Nanobody variants against a bacterial nucleotidyltransferase domain protein

The surface covered by the nanobody was a patch of strands, helices and connecting loops on the target, a bacterial polymerase beta nucleotidyltransferase domain-containing protein. The effect of each change on binding was judged computationally, so structures and outcomes alike were predicted rather than measured.

Target sequence: MPFGLSETTVRTIHTIFQQHPAIDQVIIYGSRAKGNYKQGSDIDLTLIGDALTHDDLLQIMHEINESSIPYLVDLSIFHDISDPAVREHIQRRGCVFYQKIT

Starting nanobody: EVQLVESGGGLVQPGGSLTLSCAASGFSFRLRTMAWYRQAPGKKRELVAGIDLFGDTEYMDSVKGRFTISRDNAKNSVYLQMNSLRAEDTAVYYCATGEVNVDYRNDGDFDLWGQGTLVTVSS

Co-folded model of the target and the binder:
């Protein structure tokens, strides 16, 4: 089970991302990428794509919230991340969660 | 074709400058971490500089202040500007790439390497 998530959960989230062509890649970070997650840990995801907008982020968040997955998803745009500690964590422990098929 | 091709090596005098270039093809360059390594005769391959997806950089101590790594995602290229060159900088320089989470200190984390370009610093 990658990142402590069922195949169904991963597939559900991937299907949502596939509807948004502005997403080029999604990186998972935080406890699920480190492997020190607890059963109810959030899913920390950051989206890479030059064409992504804040409206895209809100729409994707809405679609995730309307899905049946039993987790809180923390979603951000990669190039908006300015916190050096978060940047360093992503560089050291971040993993590719989704990549657009081209 | 998936590859990294280094260029810009050559013979230079101590105190001189040189710019190395590395052109990438066949993969999504902007989604990868890039690094320069070097190997001098009789020595193990060592990290020189790295640059991640944010553009954040890391350098080995002996090159800090003298070398600058940069990337140009539009040109699928990574560069190493080398200033104040010393005899100890003589080596074959390699461009390498890996996933977001490579450990710069572990050359086994890098899954694609160029052929290398020779830099000789000699009077």
């Amino acid at each position: 089970m990658p990142f402590g998530l069922s195949e169904t959960t991963v597939r559900t989230i991937h299907t949502i991302f596939q509807q948004h062509p502005a997403i080029d890649q999604v990186i998972i970070y935080g406890s699920r990428a480190k492997g020190n997650y607890k059963q109810g840990s959030d899913i920390d995801l950051t989206l890479i794509g030059d064409a992504l907008t804040h409206d895209d982020l809100l729409q994707i968040m809405h679609e995730i919230n309307e899905s049946s997955i039993p987790y809180l998803v923390d979603l951000s745009i990669f190039h908006d991340i300015s916190d050096p500690a978060v940047r360093e964590h992503i560089q050291r422990r971040g993993c590719v969660f989704y990549q657009k098929i081209t | 074709e998936v590859q990294l091709v280094e260029s810009g090596g050559g013979l230079v005098q101590p105190g001189g400058s040189l710019t190395l270039s590395c052109a990438a093809s066949g993969f999504s360059f902007r989604l990868r971490t890039m690094a320069w390594y070097r190997q001098a005769p009789g020595k193990k391959r060592e990290l020189v500089a790295g640059i991640d997806l944010f553009g954040d950089t890391e350098y080995m101590d002996s090159v800090k202040g003298r070398f600058t790594i940069s990337r140009d995602n539009a040109k699928n290229s990574v560069y190493l500007q080398m200033n104040s060159l010393r005899a100890e900088d003589t080596a074959v320089y390699y461009c390498a790439t890996g996933e977001v989470n490579v450990d710069y200190r572990n050359d086994g984390d890098f899954d694609l390497w160029g052929q290398g370009t020779l830099v000789t610093v000699s009077s």

In the starting model, the binder's CDR1 loop lay against the target's strands, CDR2 met its helices, and CDR3 reached both. Each design was made from, and compared with, the best one so far, called the parent. Changed positions always refer to the binder.

The first design combined L to F at position 31 with F to Y at position 54, and the calculation strongly disfavored it. In the parent, L31 of CDR1 rested against target Q25 and I48, and F54 of CDR2 against target F78, R87 and I90. The variant had no reliable docking. A bulkier ring at 31 or a hydroxyl at 54 may have fitted poorly into these partly hydrophobic sites.

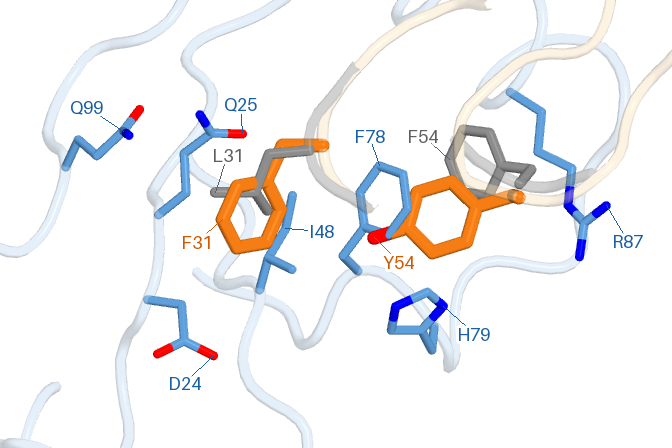
L to F at position 31 and F to Y at position 54, overlaid on the parent's pose, with old side chains gray, new ones orange and target residues, including I48 and F78, blue. Here and below, any dashes link polar atoms that lie close in one sampled model; the text goes by what most predictions agree on, which may be fewer bonds.

Changing S to T at position 28 and R to Y at position 30 was predicted to be very harmful. In CDR1, S28 had only grazed target Q99, while R30 had formed a salt bridge with target D24. Tyrosine cannot keep that charge pair, but without a trustworthy model of the variant the cause remained unclear.

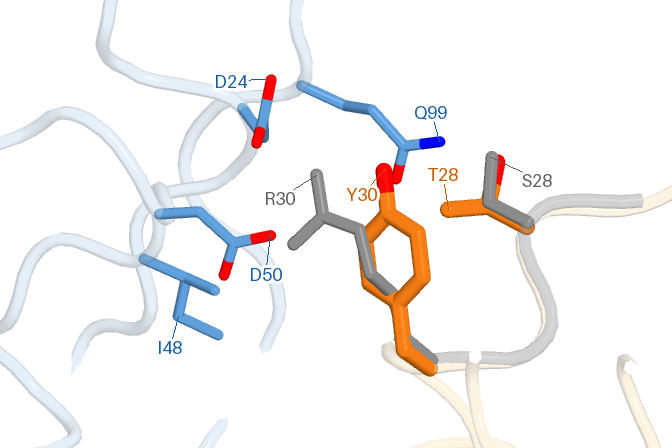
S to T at position 28 and R to Y at position 30, overlaid on the parent's pose near target D24 and Q99.

The combination of L to V at position 53, D to N at position 56 and N to Y at position 101 was heavily disfavored. Binder L53 had touched target F78, D56 had paired with target R87, and N101 had met target R93 and hydrogen-bonded to the G94 backbone. No convincing complex emerged, possibly owing to shorter reach, lost charge or added bulk.

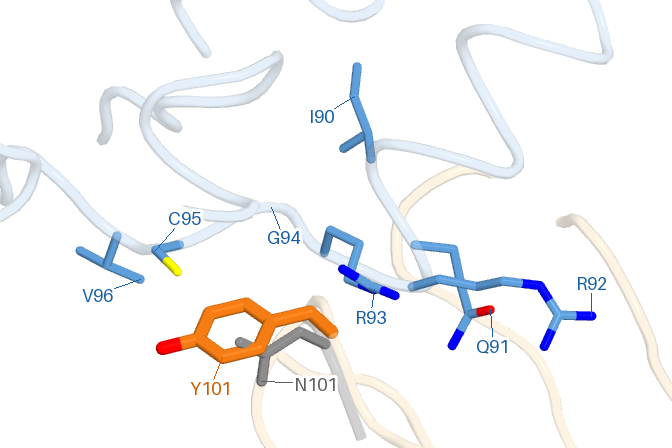
N to Y at position 101, overlaid on the parent's pose near target R93 and G94.

Changing T to V at position 33, N to G at position 101 and Y to F at position 104 was predicted to be helpful, and this design became the parent. In CDR3, G101 traded the asparagine's contacts for a backbone-to-backbone hydrogen bond with target Q91. F104 pressed on that glutamine, which tyrosine had only skimmed, and V33 now brushed it. Binder V100 also gained contacts with target Q91 and C95. Glycine may have let the loop settle closer, though no single change could be credited.

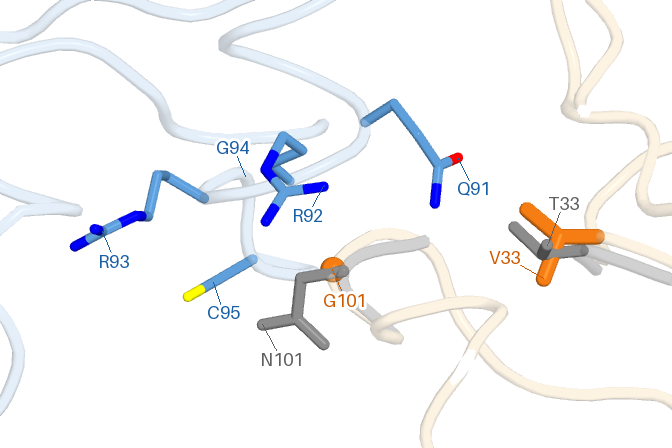
N to G at position 101 and T to V at position 33, with target Q91 through C95.

R to G at position 30 together with E to G at position 99 was strongly disfavored by the calculation. In the new parent, R30 formed salt bridges with target D24 and D50, and E99 lay against target V96. The variant could not be placed reliably, perhaps because the glycines removed those side-chain contacts and loosened both loops.

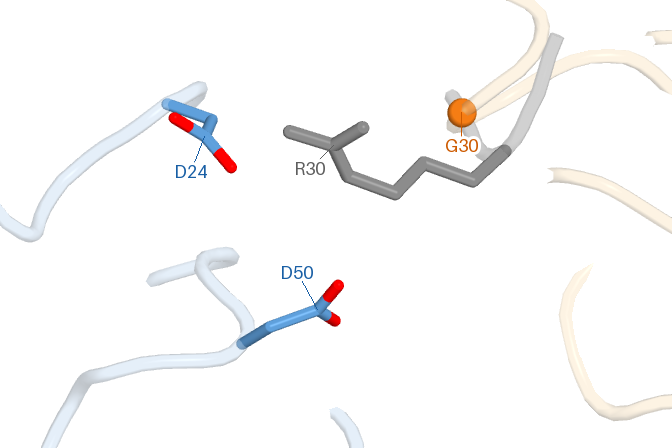
R to G at position 30, with target D24 and D50.

A design with R to G at position 30, F to T at position 54 and G to R at position 101 was predicted to be very harmful. It lacked both the salt-bridging R30 and the ring that had sat among target F78, I81, R87 and I90, and it put a long side chain where the backbone met target Q91. Any of these could explain why no dependable pose was found.

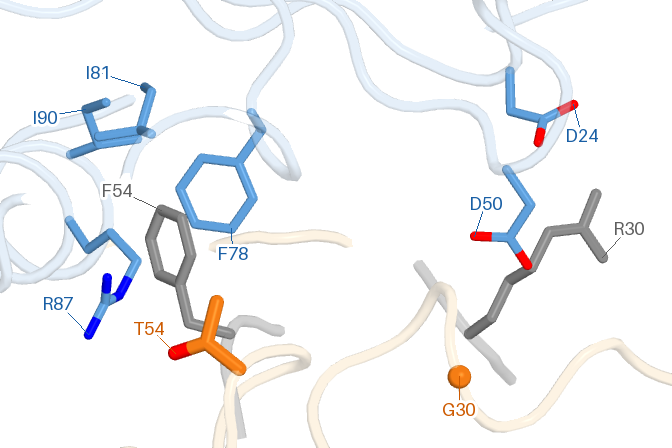
F to T at position 54 and R to G at position 30, with target D24, D50, F78 and I90.

Changing L to Y at position 31, G to N at position 101 and F to L at position 104 was strongly disfavored. Binder L31 had fitted against target D24, Q25 and I48, while G101 and F104 held target Q91. The variant's placement was uncertain. As with phenylalanine earlier, a ring at 31 may have been too large, although the CDR3 changes could also have mattered.

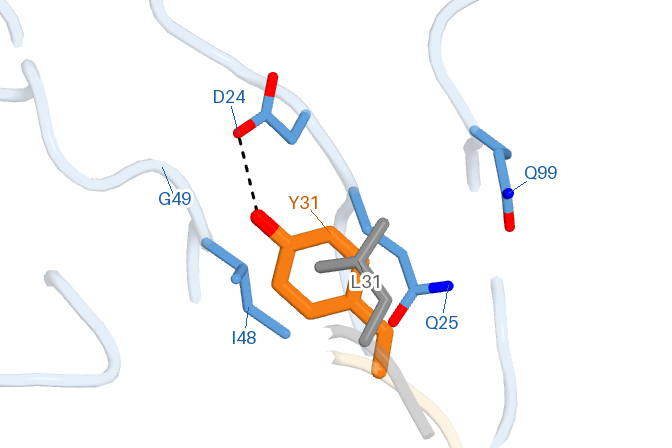
L to Y at position 31, with target D24, Q25 and I48.

S to T at position 28 and R to Y at position 30 were tried again on the current parent, and the calculation favored them. Both were carried forward. Position 28 made no lasting contact before or after. Y30 replaced the arginine's salt bridges with hydrogen bonds to target D24 and the D50 backbone, and lay against target D24, I48 and D50. A ring with a polar tip plausibly suited this mixed acidic and hydrophobic patch. The pair had fared badly in the starting design, so its value apparently depended on the changes adopted since.

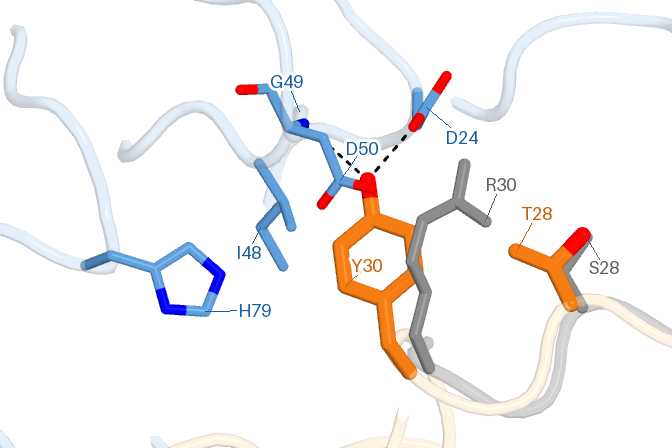
R to Y at position 30 and S to T at position 28, with target D24, I48 and D50.

Pairing V to L at position 33 with D to Y at position 56 was predicted to do great harm. V33 had lightly touched target Q91, and D56 had made the salt bridge to target R87. No credible complex was modelled, perhaps because that charge pair was lost and both replacements needed more room.

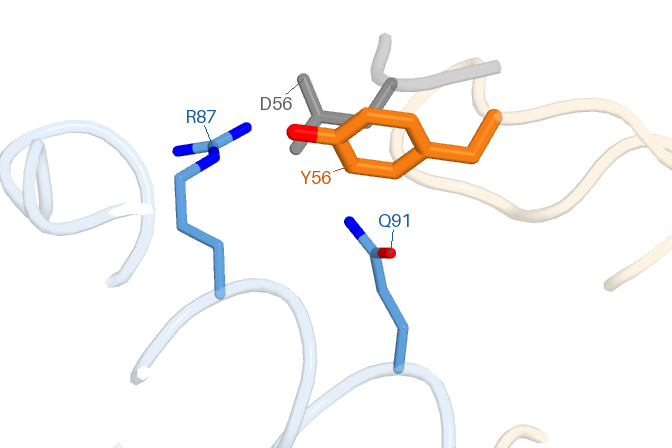
D to Y at position 56, with target R87 and Q91.

The next design joined Y to R at position 30 with L to V at position 31, and the calculation disfavored it. R30 touched target I48 and formed a salt bridge with D50, but lacked the tyrosine's hydrogen bonds. The shorter V31 kept target Q25 and I48. Neither residue still engaged target D24, which may explain the decline.

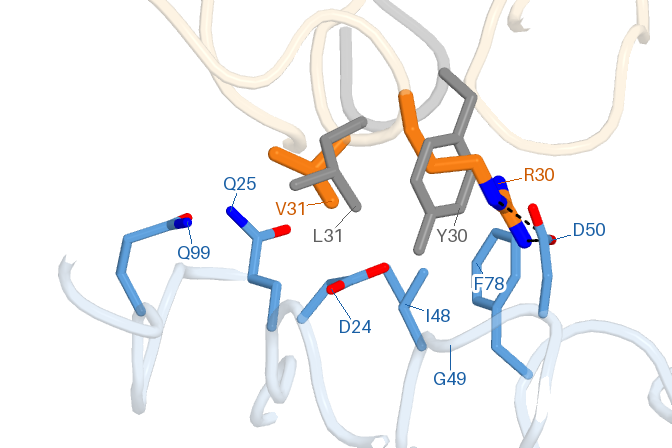
Y to R at position 30 and L to V at position 31, with target D24, Q25, I48 and D50.

Changing V to L at position 33 and F to P at position 54 was heavily disfavored. V33 had been marginal at target Q91, whereas F54 had filled the space by target F78, I81, R87 and I90. The variant found no clear pose. Proline probably could not replace the ring and may have distorted CDR2, though L33 had also appeared in an earlier disfavored design.

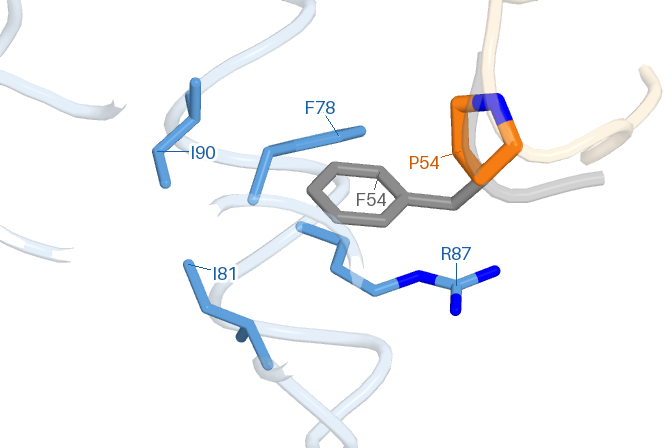
F to P at position 54, with target F78, I81, R87 and I90.

Together, Y to K at position 30 and L to Y at position 53 were predicted to be very harmful. Y30 had spanned target D24, I48 and D50, and L53 had leaned on target F78. No reliable model resulted. Lysine's charge may have been a poor substitute for the ring, or Y53 may have crowded the helix.

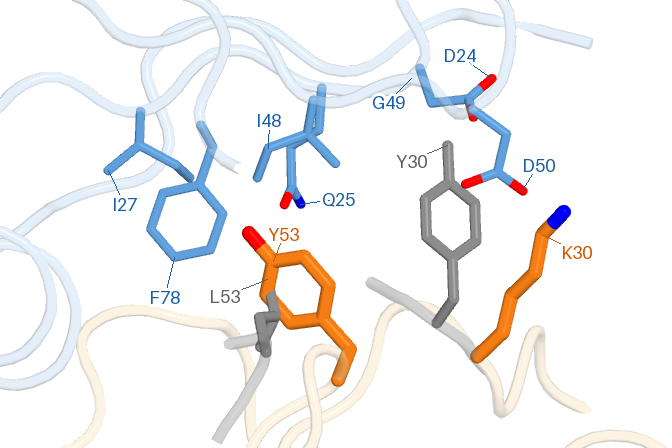
Y to K at position 30 and L to Y at position 53, with target D24, I48, D50 and F78.

E to I at position 99 with F to Y at position 104 was favored by the calculation, making this design the parent. The partners stayed the same, target V96 for position 99 and target Q91 for position 104, so the contacts alone did not explain the gain. Isoleucine may simply have been a better neighbor for a nonpolar valine than the charged glutamate was.

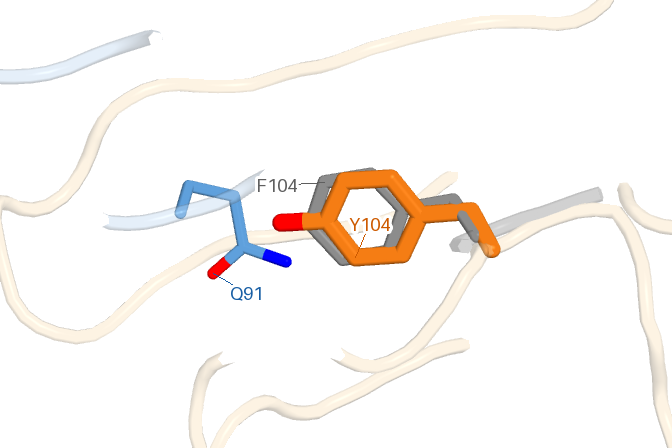
F to Y at position 104, with target Q91.

Changing I to S at position 99 and V to M at position 100 was predicted to be severely harmful. I99 had covered target V96, and V100 had nestled among target I27, I90 and C95. Neither replacement kept a steady contact, and the binder shifted on the target. The branched hydrophobic pair seemed to have helped anchor CDR3.

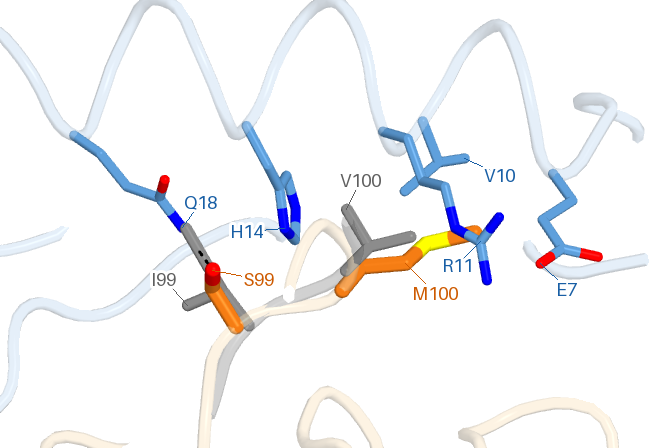
I to S at position 99 and V to M at position 100, with the parent overlaid on the new pose near target V10, R11 and H14.

L to R at position 31 with G to L at position 101 was strongly disfavored. The first put a charge where leucine had met target D24, Q25 and I48, and the second added bulk at the backbone bond to target Q91. Either might have prevented a close fit, and no trustworthy docking was obtained.

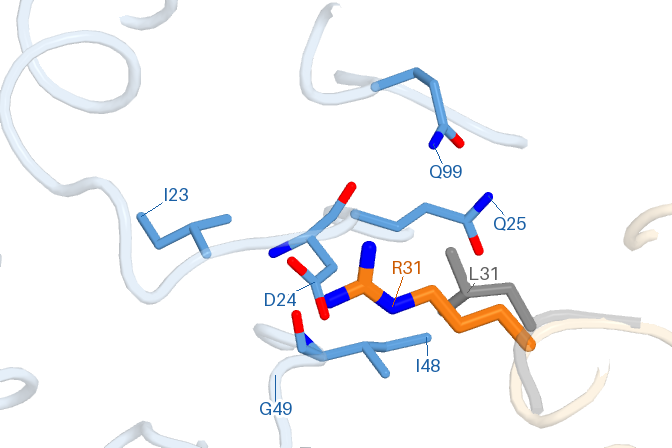
L to R at position 31, overlaid on the parent's pose near target D24, Q25 and I48.

When L to Q at position 53 was paired with G to L at position 101, the calculation heavily disfavored the design. Glutamine offered target F78 a more polar partner, and L101 again replaced the glycine beside target Q91. The pose was unresolved, but the shared leucine hinted that space at 101 was limited.

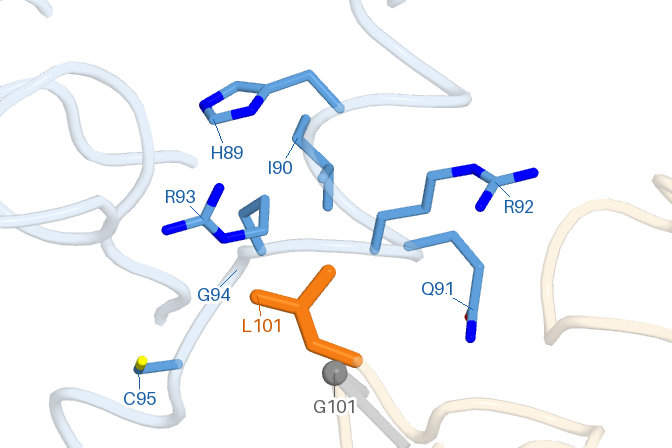
G to L at position 101, overlaid on the parent's pose near target Q91 and G94.

Changing I to L at position 99 and G to A at position 101 was predicted to be very harmful. These were modest changes at the contacts with target V96 and Q91, yet no convincing complex remained. Even a methyl group may have obstructed the backbone's approach, although altered branching at 99 could not be excluded.

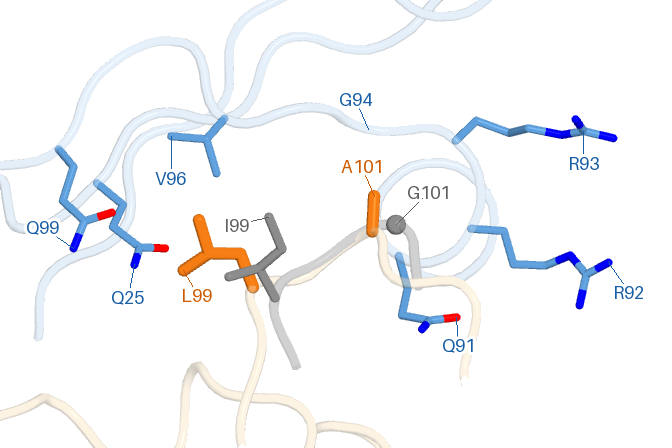
G to A at position 101 and I to L at position 99, with target Q91 and V96.

Y to K at position 30 with V to H at position 100 was strongly disfavored by the calculation. The design lost the ring that had engaged target D24, I48 and D50, and put a larger, polar residue where valine had met target I27, I90 and C95. Either change could account for the lack of a dependable pose.

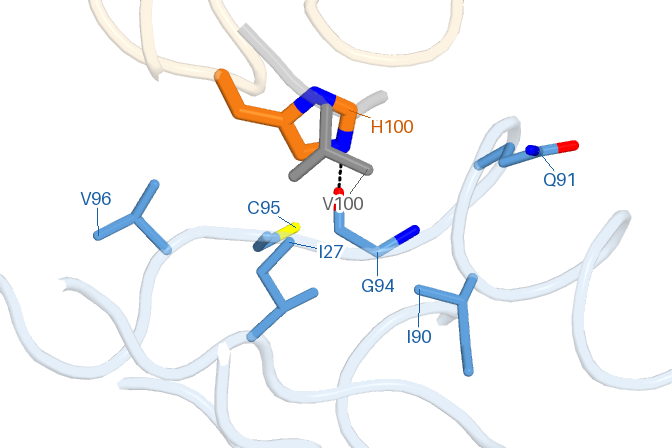
V to H at position 100, with target I27, I90 and C95.

The best design overall carried S to T at position 28, R to Y at position 30, T to V at position 33, E to I at position 99 and N to G at position 101, with position 104 back at tyrosine. The calculation strongly favored it over the start and modelled its interface with confidence.

Final nanobody: EVQLVESGGGLVQPGGSLTLSCAASGFTFYLRVMAWYRQAPGKKRELVAGIDLFGDTEYMDSVKGRFTISRDNAKNSVYLQMNSLRAEDTAVYYCATGIVGVDYRNDGDFDLWGQGTLVTVSS

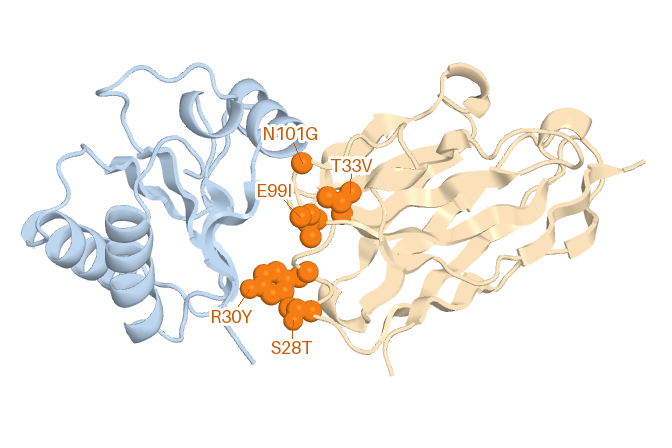
The whole final complex, with the target pale blue, the binder pale orange and side chains that differ from the start as orange spheres.

Against this target, the predictions favored close-fitting hydrophobic side chains flanked by polar contacts. In CDR1, that meant tyrosine at 30, hydrogen-bonding to target D24 and the D50 backbone, and leucine at 31 against target Q25 and I48. In CDR2, it meant leucine at 53 and phenylalanine at 54 around target F78, with aspartate at 56 opposite target R87. In CDR3, it meant branched nonpolar residues at 99 and 100, covering target V96, I27, I90 and C95, followed by glycine at 101. Target Q91 was held by the backbones of binder G101 and V102, with binder D52 and Y104 alongside.

The predictions argued against rings or positive charge at 31, glycine or lysine at 30, disturbing the CDR2 contacts, larger residues at 100 and adding a side chain at 101. Because changes always came in groups, each of these preferences remained an inference, and one pair of changes reversed its effect between parents.